Substitutions in a minibinder designed against a virion structural protein

The target was a virion structural protein, possibly a single domain of a longer chain, with the sequence: MSFTFTAPRKDPAATLDYEMDWSAVLSDGETITAQAVTCPDDDITISSVAQASGIVRWRVAGGTSGSSYPITVEITTSAGQVDQRTVSIPVRDR

The starting design was a minibinder of 92 residues: GLSREERLEIFMRRLERYVEAYLDGEDVEALRRELVSSFKSEEDQEAVMNFLRELIEAYEESLKNLESGRVRIKPNKAFERKFNDLLARLLR

Backbone model:
């Protein structure tokens, strides 16, 4: 059973930047060679996906108030391993 | 009477609600009690209380970066092992 992280709530109108730091998961000398950041729901927009130094970054806009959006971050490493973690982004009005 | 799957689903929903409420600055005491009550023995209830403390400490580290306009998540295998141990206690 994988653990799903819950991010602080996002206002529907906000555009926020997110990072996932894989340094505690990667072995010494292991690097990220490919990444994917996806959500099955198109109410949100994922953009500006990049990675460097064991950190995957992405930007999120949109979303409907009252919903939560699972963002799956998948990496491929220099050791040929594929791994993933999920972040739940709750979208809420005030 | 709840099945293992039902107990897991309820626990995971309550855990998400607990974290969301905590991050919003709400009083989480009632939600904490609901999570602890999912476990029968005093030993398992202590385990979930310790897990929740560690979870909140991890989120406090993530919250330090909100002032920079970035939300940072750092997966940790030791923490994930503790989470899986807690689920095993829940489902036995």
């Amino acid at each position: 059973m994988s653990f799903t992280f819950t991010a602080p709530r996002k206002d529907p109108a906000a555009t926020l930047d997110y990072e996932m730091d894989w340094s505690a998961v990667l072995s010494d000398g292991e690097t990220i060679t490919a990444q994917a950041v996806t959500c099955p729901d198109d109410d949100i927009t994922i953009s500006s996906v990049a990675q460097a130094s064991g950190i995957v970054r992405w930007r999120v806009a949109g979303g409907t108030s009252g919903s939560s959006y699972p963002i799956t971050v998948e990496i491929t490493t220099s050791a040929g391993q594929v791994d993933q973690r999920t972040v739940s982004i709750p979208v809420r009005d005030r | 009477g709840l099945s293992r799957e039902e107990r897991l689903e309820i626990f995971m929903r309550r855990l998400e609600r607990y974290v969301e409420a905590y991050l919003d600055g709400e009083d989480v005491e009632a939600l904490r009690r609901e999570l602890v009550s999912s476990f029968k023995s005093e030993e398992d209830q202590e385990a979930v209380m310790n897990f929740l403390r560690e979870l909140i400490e991890a989120y406090e580290e993530s919250l330090k970066n909100l002032e920079s306009g970035r939300v940072r998540i750092k997966p940790n295998k030791a923490f994930e092992r503790k989470f899986n141990d807690l689920l095993a206690r829940l489902l036995r």

The site comprised the target's N-terminal segment from Met1 to Arg9, a strand and loop from Leu16 to Val25, and nearby residues including Arg85, Val87, Pro90 and Arg92. Binder helices 1, 3 and 4 surrounded the N-terminal segment, while a short binder strand, Val71 to Ile73, paired with the backbone of target Asp17, Glu19 and Asp21. All structures and outcomes reported here came from a structural model and, however plausible, remain untested predictions.

Each variant was made from, and compared with, the best design so far, termed the incumbent. All substitutions were in the binder, and target residues are identified as such.

1. The first variant combined Val71Thr and Lys77Arg. Val71, in the binder's strand, lay against target Pro8 and Tyr18, and Lys77, in helix 4, against target Val25. Relative to the starting design, predicted binding improved, and the variant became the incumbent. Threonine, branched like valine, kept the same contacts and strand pairing, while Arg77 still reached target Val25 but approached the like charge of target Arg85. The contacts did not explain the gain, and neither substitution could be credited alone.

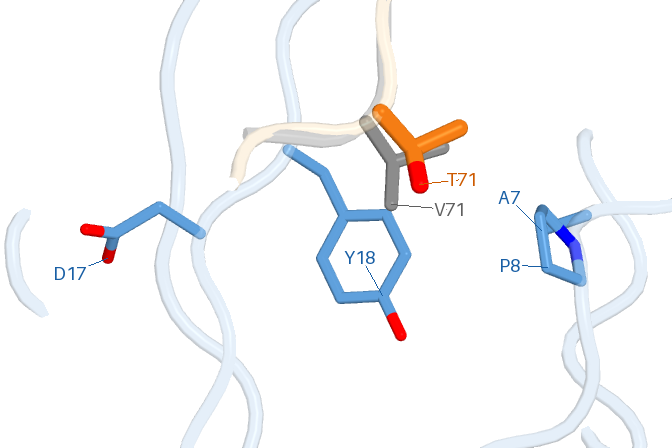
Val71Thr near target Ala7, Pro8, Asp17 and Tyr18, with the old side chain gray, the new one orange and target residues blue. Dashes in these pictures mark polar contacts in a single prediction; the discussion ignores those that don't recur across predictions.

2. Arg70Tyr replaced a loop residue that formed salt bridges with target Asp17 and Glu19 and lay close to target Arg57. Predicted affinity was essentially unaltered, and the incumbent stood. Tyrosine still rested against both acidic residues. Losing the salt bridges may have been offset by relief of the repulsion from target Arg57.

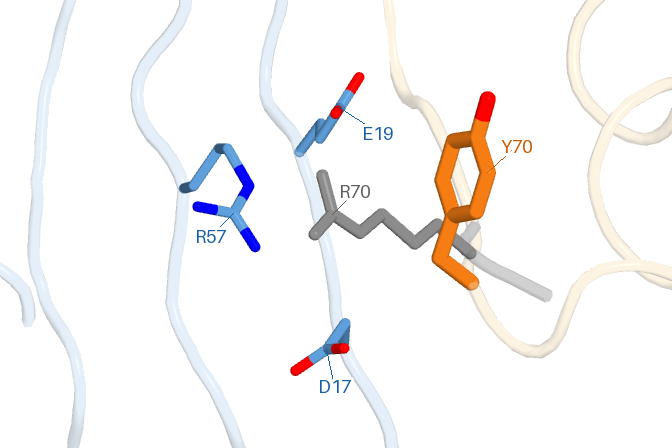
Arg70Tyr with target Asp17, Glu19 and Arg57.

3. Glu20Ile was paired with Leu66Tyr. Glu20, in helix 1, touched target Pro90 and formed a salt bridge with target Arg92, whereas Leu66, in helix 3, had no consistent partner in the incumbent. The computed strength of binding persisted, and neither substitution was kept. Ile20 lay against target Thr6 and Pro90, and Tyr66 reached target Pro8, so added nonpolar contact possibly compensated for the lost ion pair.

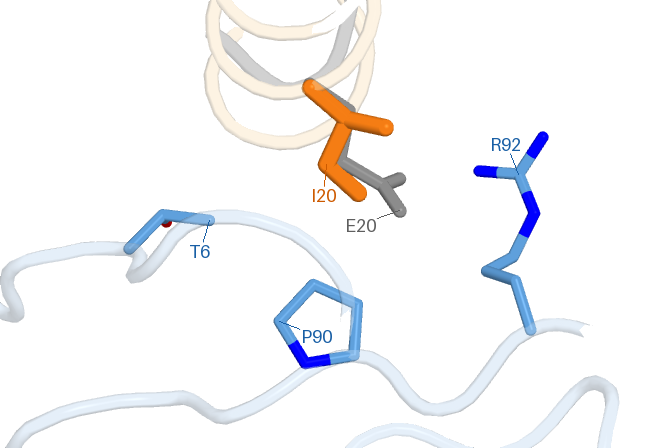
Glu20Ile with target Thr6, Pro90 and Arg92.

4. Arg72Tyr and Pro75Val were introduced together. Arg72, in the strand, contacted target Glu19 and Asp21, forming a salt bridge with the former; Pro75, in the following loop, met target Met20 and Arg85. Modelled binding seemed level with that of the incumbent, which was retained. Tyr72 hydrogen-bonded to target Asp21. Val75 added contacts with target Trp22 and Val25 and, having the amide hydrogen that proline lacks, a backbone hydrogen bond with target Asp21. Losses elsewhere, at target Phe3 and Pro8, may have cancelled these gains.

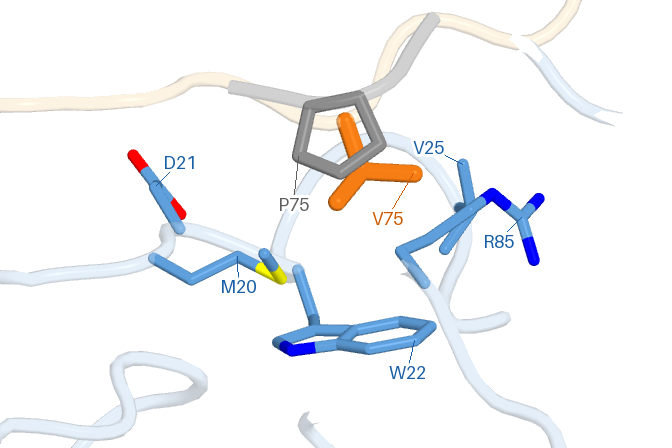
Pro75Val with target Met20, Asp21, Trp22, Val25 and Arg85.

5. Pro75Asn placed a polar side chain where proline had met target Met20 and Arg85. This substitution decreased the predicted affinity and was discarded. Asn75 made hydrogen bonds to target Arg85 and the backbone of target Asp21, but binder Lys74 lost touch with that aspartate. Since valine had been tolerated, albeit alongside another substitution, the position probably preferred a nonpolar side chain beside the target's methionine.

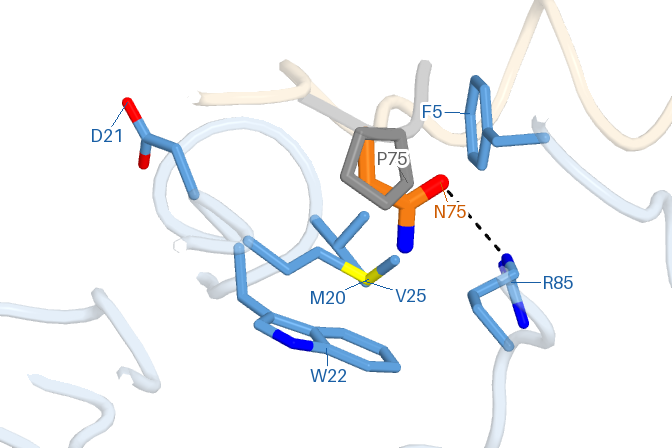
Pro75Asn with target Phe5, Met20, Asp21, Trp22, Val25 and Arg85.

6. Glu20Arg and Leu55Lys altered, respectively, the salt-bridge partner of target Arg92 and a helix 3 residue resting on target Phe3. Binding was predicted to be much weaker than that of the incumbent, and both were rejected. Arg20 now faced the like charge of target Arg92, and Lys55 only grazed target Phe3 and Thr4. Charge repulsion and the loss of a hydrophobic contact were both plausible causes, and this variant could not separate them.

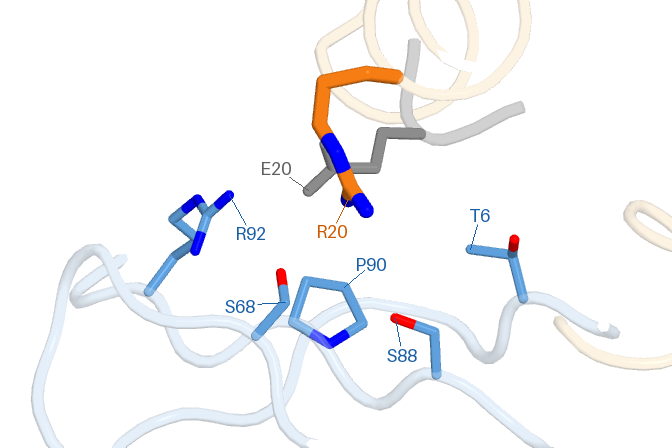
Glu20Arg with target Thr6, Ser68, Ser88, Pro90 and Arg92.

7. Leu23Thr shortened a helix 1 side chain that lay against target Pro8. Predicted binding remained about the same, leaving the incumbent in place. Threonine made only marginal contact with the proline, which suggested that the leucine's contact had contributed little.

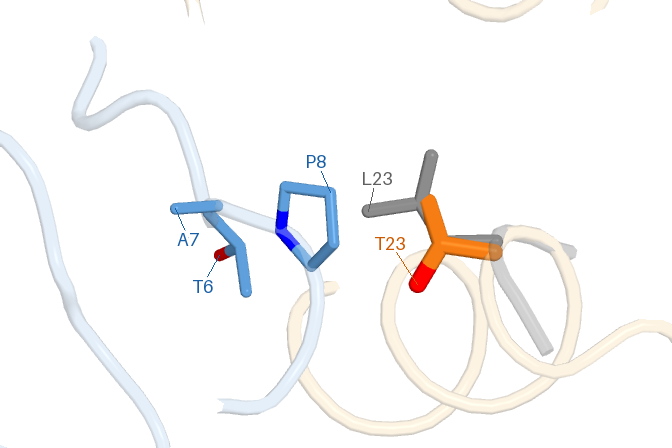
Leu23Thr with target Thr6, Ala7 and Pro8.

8. Leu55Tyr and Tyr59Leu exchanged two side chains a turn apart in helix 3. Leu55 had contacted target Phe3, while Tyr59 had lain against target Thr6 and hydrogen-bonded to its backbone. Computed affinity improved, and this variant became the incumbent. Tyr55 took over the hydrogen bond and touched both target Phe3 and Phe5; binder Leu59 and Ser62 also met that Phe5. The pair thus appeared to enclose the target's aromatic rings more fully without giving up the polar anchor.

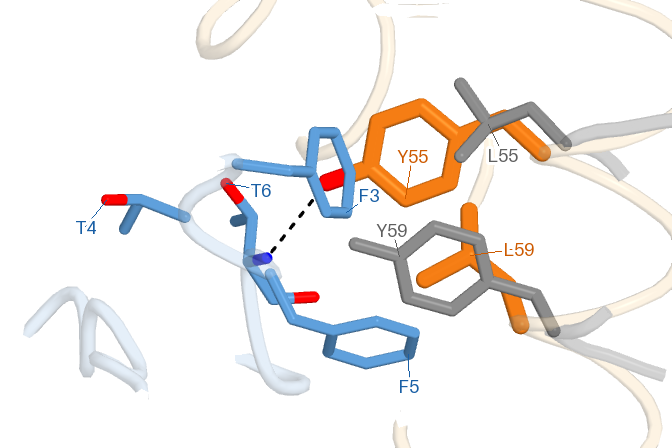
Leu55Tyr and Tyr59Leu with target Phe3, Thr4, Phe5 and Thr6.

9. Tyr55Asn and Leu59Ala reduced the size of the same two residues, which between them engaged target Phe3, Phe5 and the backbone of Thr6. The predicted strength of binding shrank, and the incumbent was kept. Asn55 retained only the contact with target Phe3, and Ala59 had no lasting partner. The smaller side chains were presumably too short to cover target Phe5 or supply the hydrogen bond.

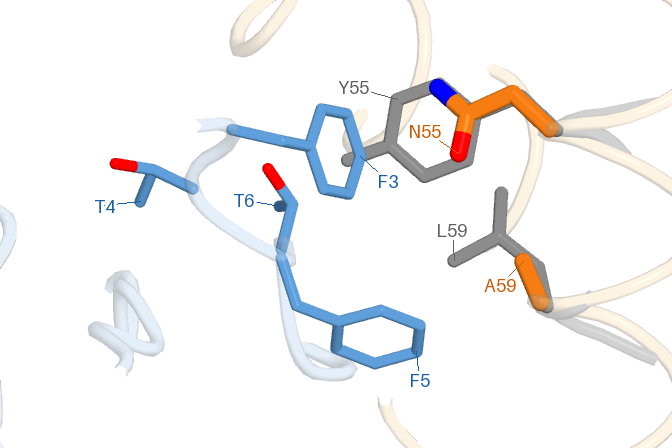
Tyr55Asn and Leu59Ala with target Phe3, Thr4, Phe5 and Thr6.

10. Thr71Val was combined with Lys74Pro. Thr71 paired with the target strand and touched target Pro8 and Tyr18, while Lys74, just past the binder's strand, lay against target Asp21. Modelled binding seemed far weaker than for the incumbent, and the variant was dropped. Val71 reproduced the threonine's contacts, but Pro74 met target Phe5 instead, and binder Ile73 lost its backbone hydrogen bond with target Asp21. Proline's constrained backbone may have distorted the end of the paired strand, although it was not tested alone.

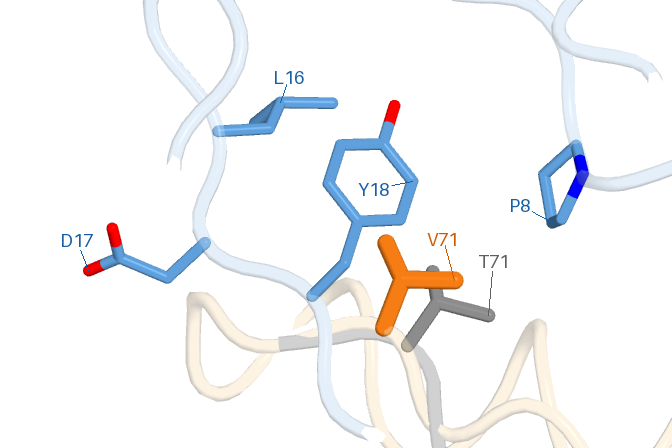
Thr71Val with target Pro8, Leu16, Asp17 and Tyr18.

11. Pro75Asn was tested again, now in the incumbent carrying Tyr55 and Leu59, where the proline still met target Met20 and Arg85. It sharply decreased the predicted affinity and was not adopted. Asn75 again hydrogen-bonded to target Asp21 and Arg85, but it lost contact with target Met20, and binder Lys74 once more left target Asp21. Added hydrogen bonds apparently could not replace a nonpolar fit at this position.

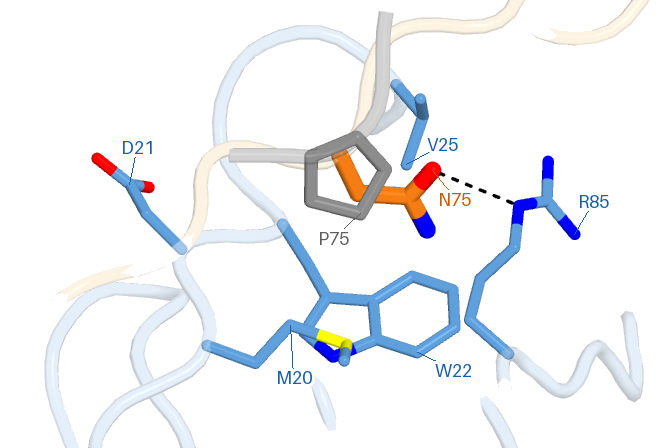
Pro75Asn with target Met20, Asp21, Trp22, Val25 and Arg85.

12. Ala58Lys and Ile73Arg were made together. Ala58, in helix 3, lightly brushed target Phe5; Ile73 lay against target Phe5 and Val87 while its backbone paired with target Glu19 and Asp21. Binding was predicted to be far weaker than that of the incumbent, which stood. The model could not place this variant reliably, so no new contacts could be assigned. Long, charged side chains were probably incompatible with the hydrophobic surroundings of target Phe5, though either substitution could have been responsible.

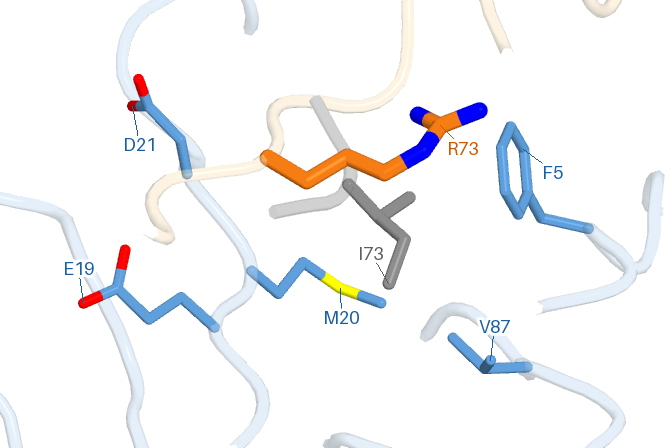
Ile73Arg, with the variant superposed on the earlier design's pose, beside target Phe5, Glu19, Met20, Asp21 and Val87.

13. Phe79Ser and Glu80Ser changed adjacent residues of helix 4, the first resting on target Phe3 and the second forming a salt bridge with target Arg85. Predicted binding deteriorated greatly, and neither was carried forward. No dependable arrangement of the complex emerged. Removing an aromatic contact and an ion pair together presumably left this helix with too little hold on the target.

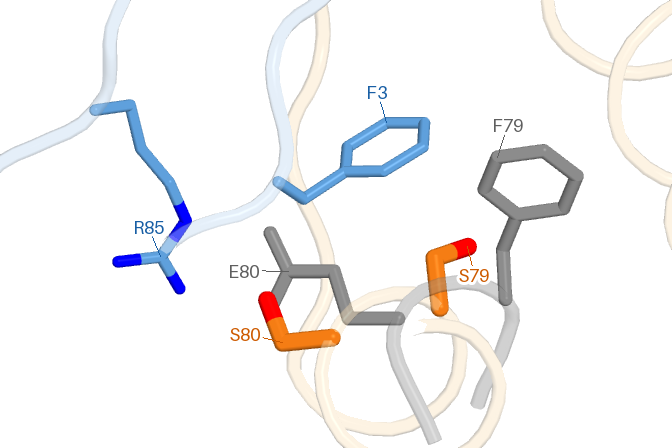
Phe79Ser and Glu80Ser with target Phe3 and Arg85.

14. Phe79Asn altered the aromatic partner of target Phe3 alone, leaving binder Glu80 intact. Computed affinity was compromised, and the incumbent was retained. Asn79 made no persistent contact, and binder Leu59 and Ser62 lost target Phe5, which met binder Pro75 instead. The phenylalanine therefore seemed both to cover one target ring and to help keep the other in position.

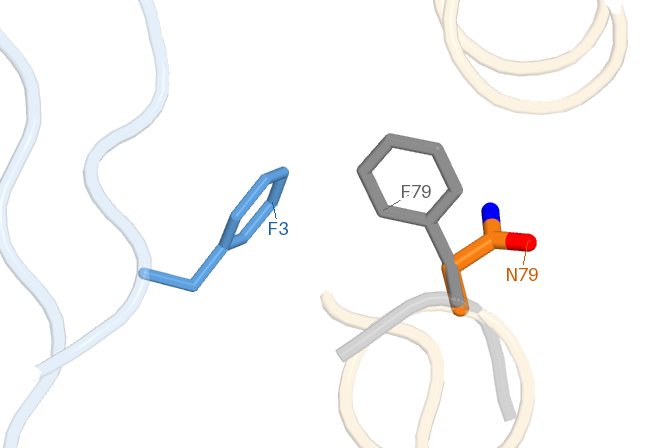
Phe79Asn with target Phe3.

15. Lys74Arg conserved the charge of the loop residue lying against target Asp21. The predicted strength of binding held steady, and lysine was kept. Arginine formed a salt bridge with target Asp21, hydrogen-bonded to target Ser23 and touched target Ala24. These additions brought no evident benefit, perhaps because polar contacts at the edge of an interface compete with water.

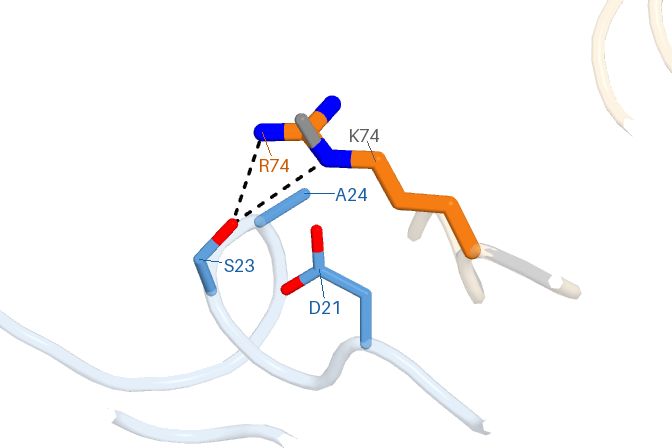
Lys74Arg with target Asp21, Ser23 and Ala24.

16. Leu87Ile changed the branching of a helix 4 residue that touched target Met1. Modelled binding seemed level with that of the incumbent, so the substitution was not adopted. Ile87 no longer held the methionine, and binder Thr71 lost its backbone hydrogen bond with target Asp17. Both contacts appeared to be dispensable in this setting.

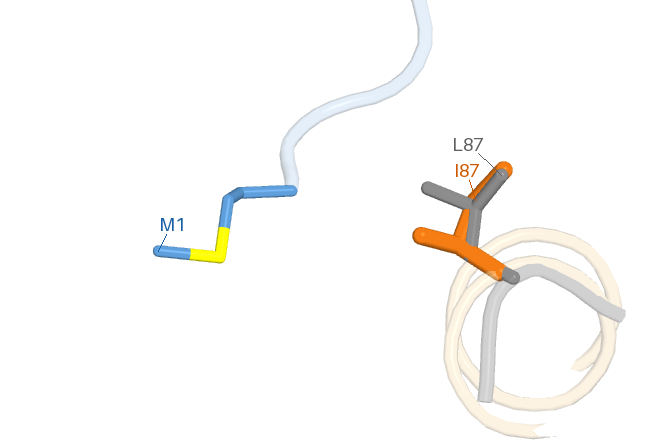
Leu87Ile with target Met1.

17. Thr71Val was introduced alone, at the strand position facing target Pro8 and Tyr18. It increased the predicted affinity, and the variant became the incumbent. The residue's own contacts were unchanged, but valine may have suited these largely nonpolar neighbours better. Elsewhere, binder Leu66 reached target Leu16 and binder Arg72 formed a salt bridge with target Asp21, while binder Glu16 lost hydrogen bonds to target Ser68 and Ser88. The result implicated Lys74Pro in the decline of variant 10 and suggested, less directly, that Lys77Arg lay behind the gain in variant 1.

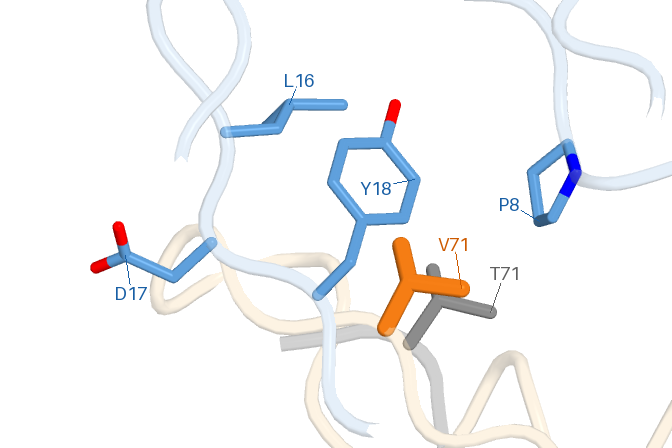
Thr71Val with target Pro8, Leu16, Asp17 and Tyr18.

18. Asn65Gly removed a helix 3 side chain that had no regular contact with the target. Binding was predicted to be stronger than that of the incumbent, which this variant replaced. Glycine did not engage the target either, so any effect was probably indirect. Binder Ala58 gained contact with target Phe5, and binder Leu23 and Ser62 with target Pro8, although binder Gly69 and Arg72 lost polar bonds to the target strand. Helix 3 may have settled closer to the target's N-terminal segment.

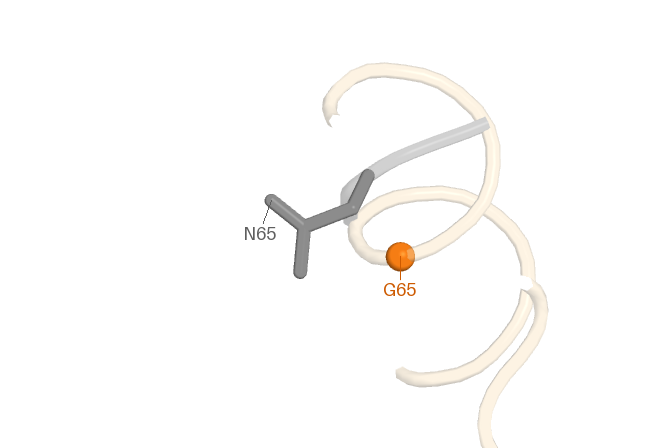
Asn65Gly, with no target residue near enough to be drawn.

19. Ser62Arg enlarged a small helix 3 residue that lay against target Phe5 and Pro8. Predicted binding deteriorated severely, and the incumbent stood. Arg62 found no stable partner, binder Met12 and Phe83 lost target Met1, and binder Leu66 lost target Leu16. The space occupied by serine probably could not accommodate a large, charged side chain, forcing the complex to rearrange.

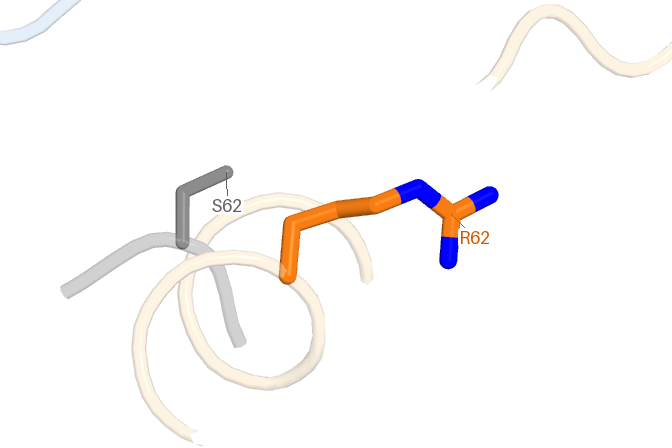
Ser62Arg, with the old binder superposed on the new pose and no target residue near enough to be drawn.

The best design overall was variant 18, which carried Leu55Tyr, Tyr59Leu, Asn65Gly and Lys77Arg, with Val71 restored. Its interface was modelled with confidence, and it was predicted to bind far better than the starting design. Its sequence was: GLSREERLEIFMRRLERYVEAYLDGEDVEALRRELVSSFKSEEDQEAVMNFLREYIEALEESLKGLESGRVRIKPNRAFERKFNDLLARLLR

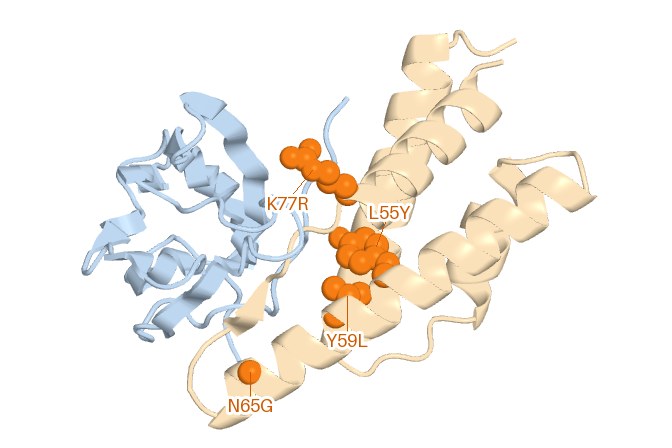
The whole final complex, with the target pale blue, the binder pale orange and the side chains that differ from the start as orange spheres.

Taken together, the predictions favored a binder that enclosed target Phe3, Phe5 and Pro8 in largely nonpolar side chains. In the binder, this meant an aromatic residue at position 79, leucine at 59 together with a tyrosine at 55 that could also hydrogen-bond to the backbone of target Thr6, and a small residue at 62. Glycine at 65 was favored, apparently indirectly. The predictions also favored a strand paired with target Asp17 to Asp21, with valine at binder position 71, a hydrophobic residue such as isoleucine at 73 and a compact nonpolar residue at 75. Arg77 and the salt bridge from binder Glu80 to target Arg85 were retained, though neither was tested alone.

Binder positions 20, 23, 66, 70, 72, 74 and 87 each tolerated a substitution, and extra polar contacts were no guarantee of stronger predicted binding. The predictions disfavored arginine at 62, proline at 74, asparagine at 75 and a small polar residue at 79. On the evidence of paired substitutions only, they also argued against shrinking residues 55 and 59, and against positive charge at 20, facing target Arg92, or at 55, 58 and 73, beside the target's phenylalanines.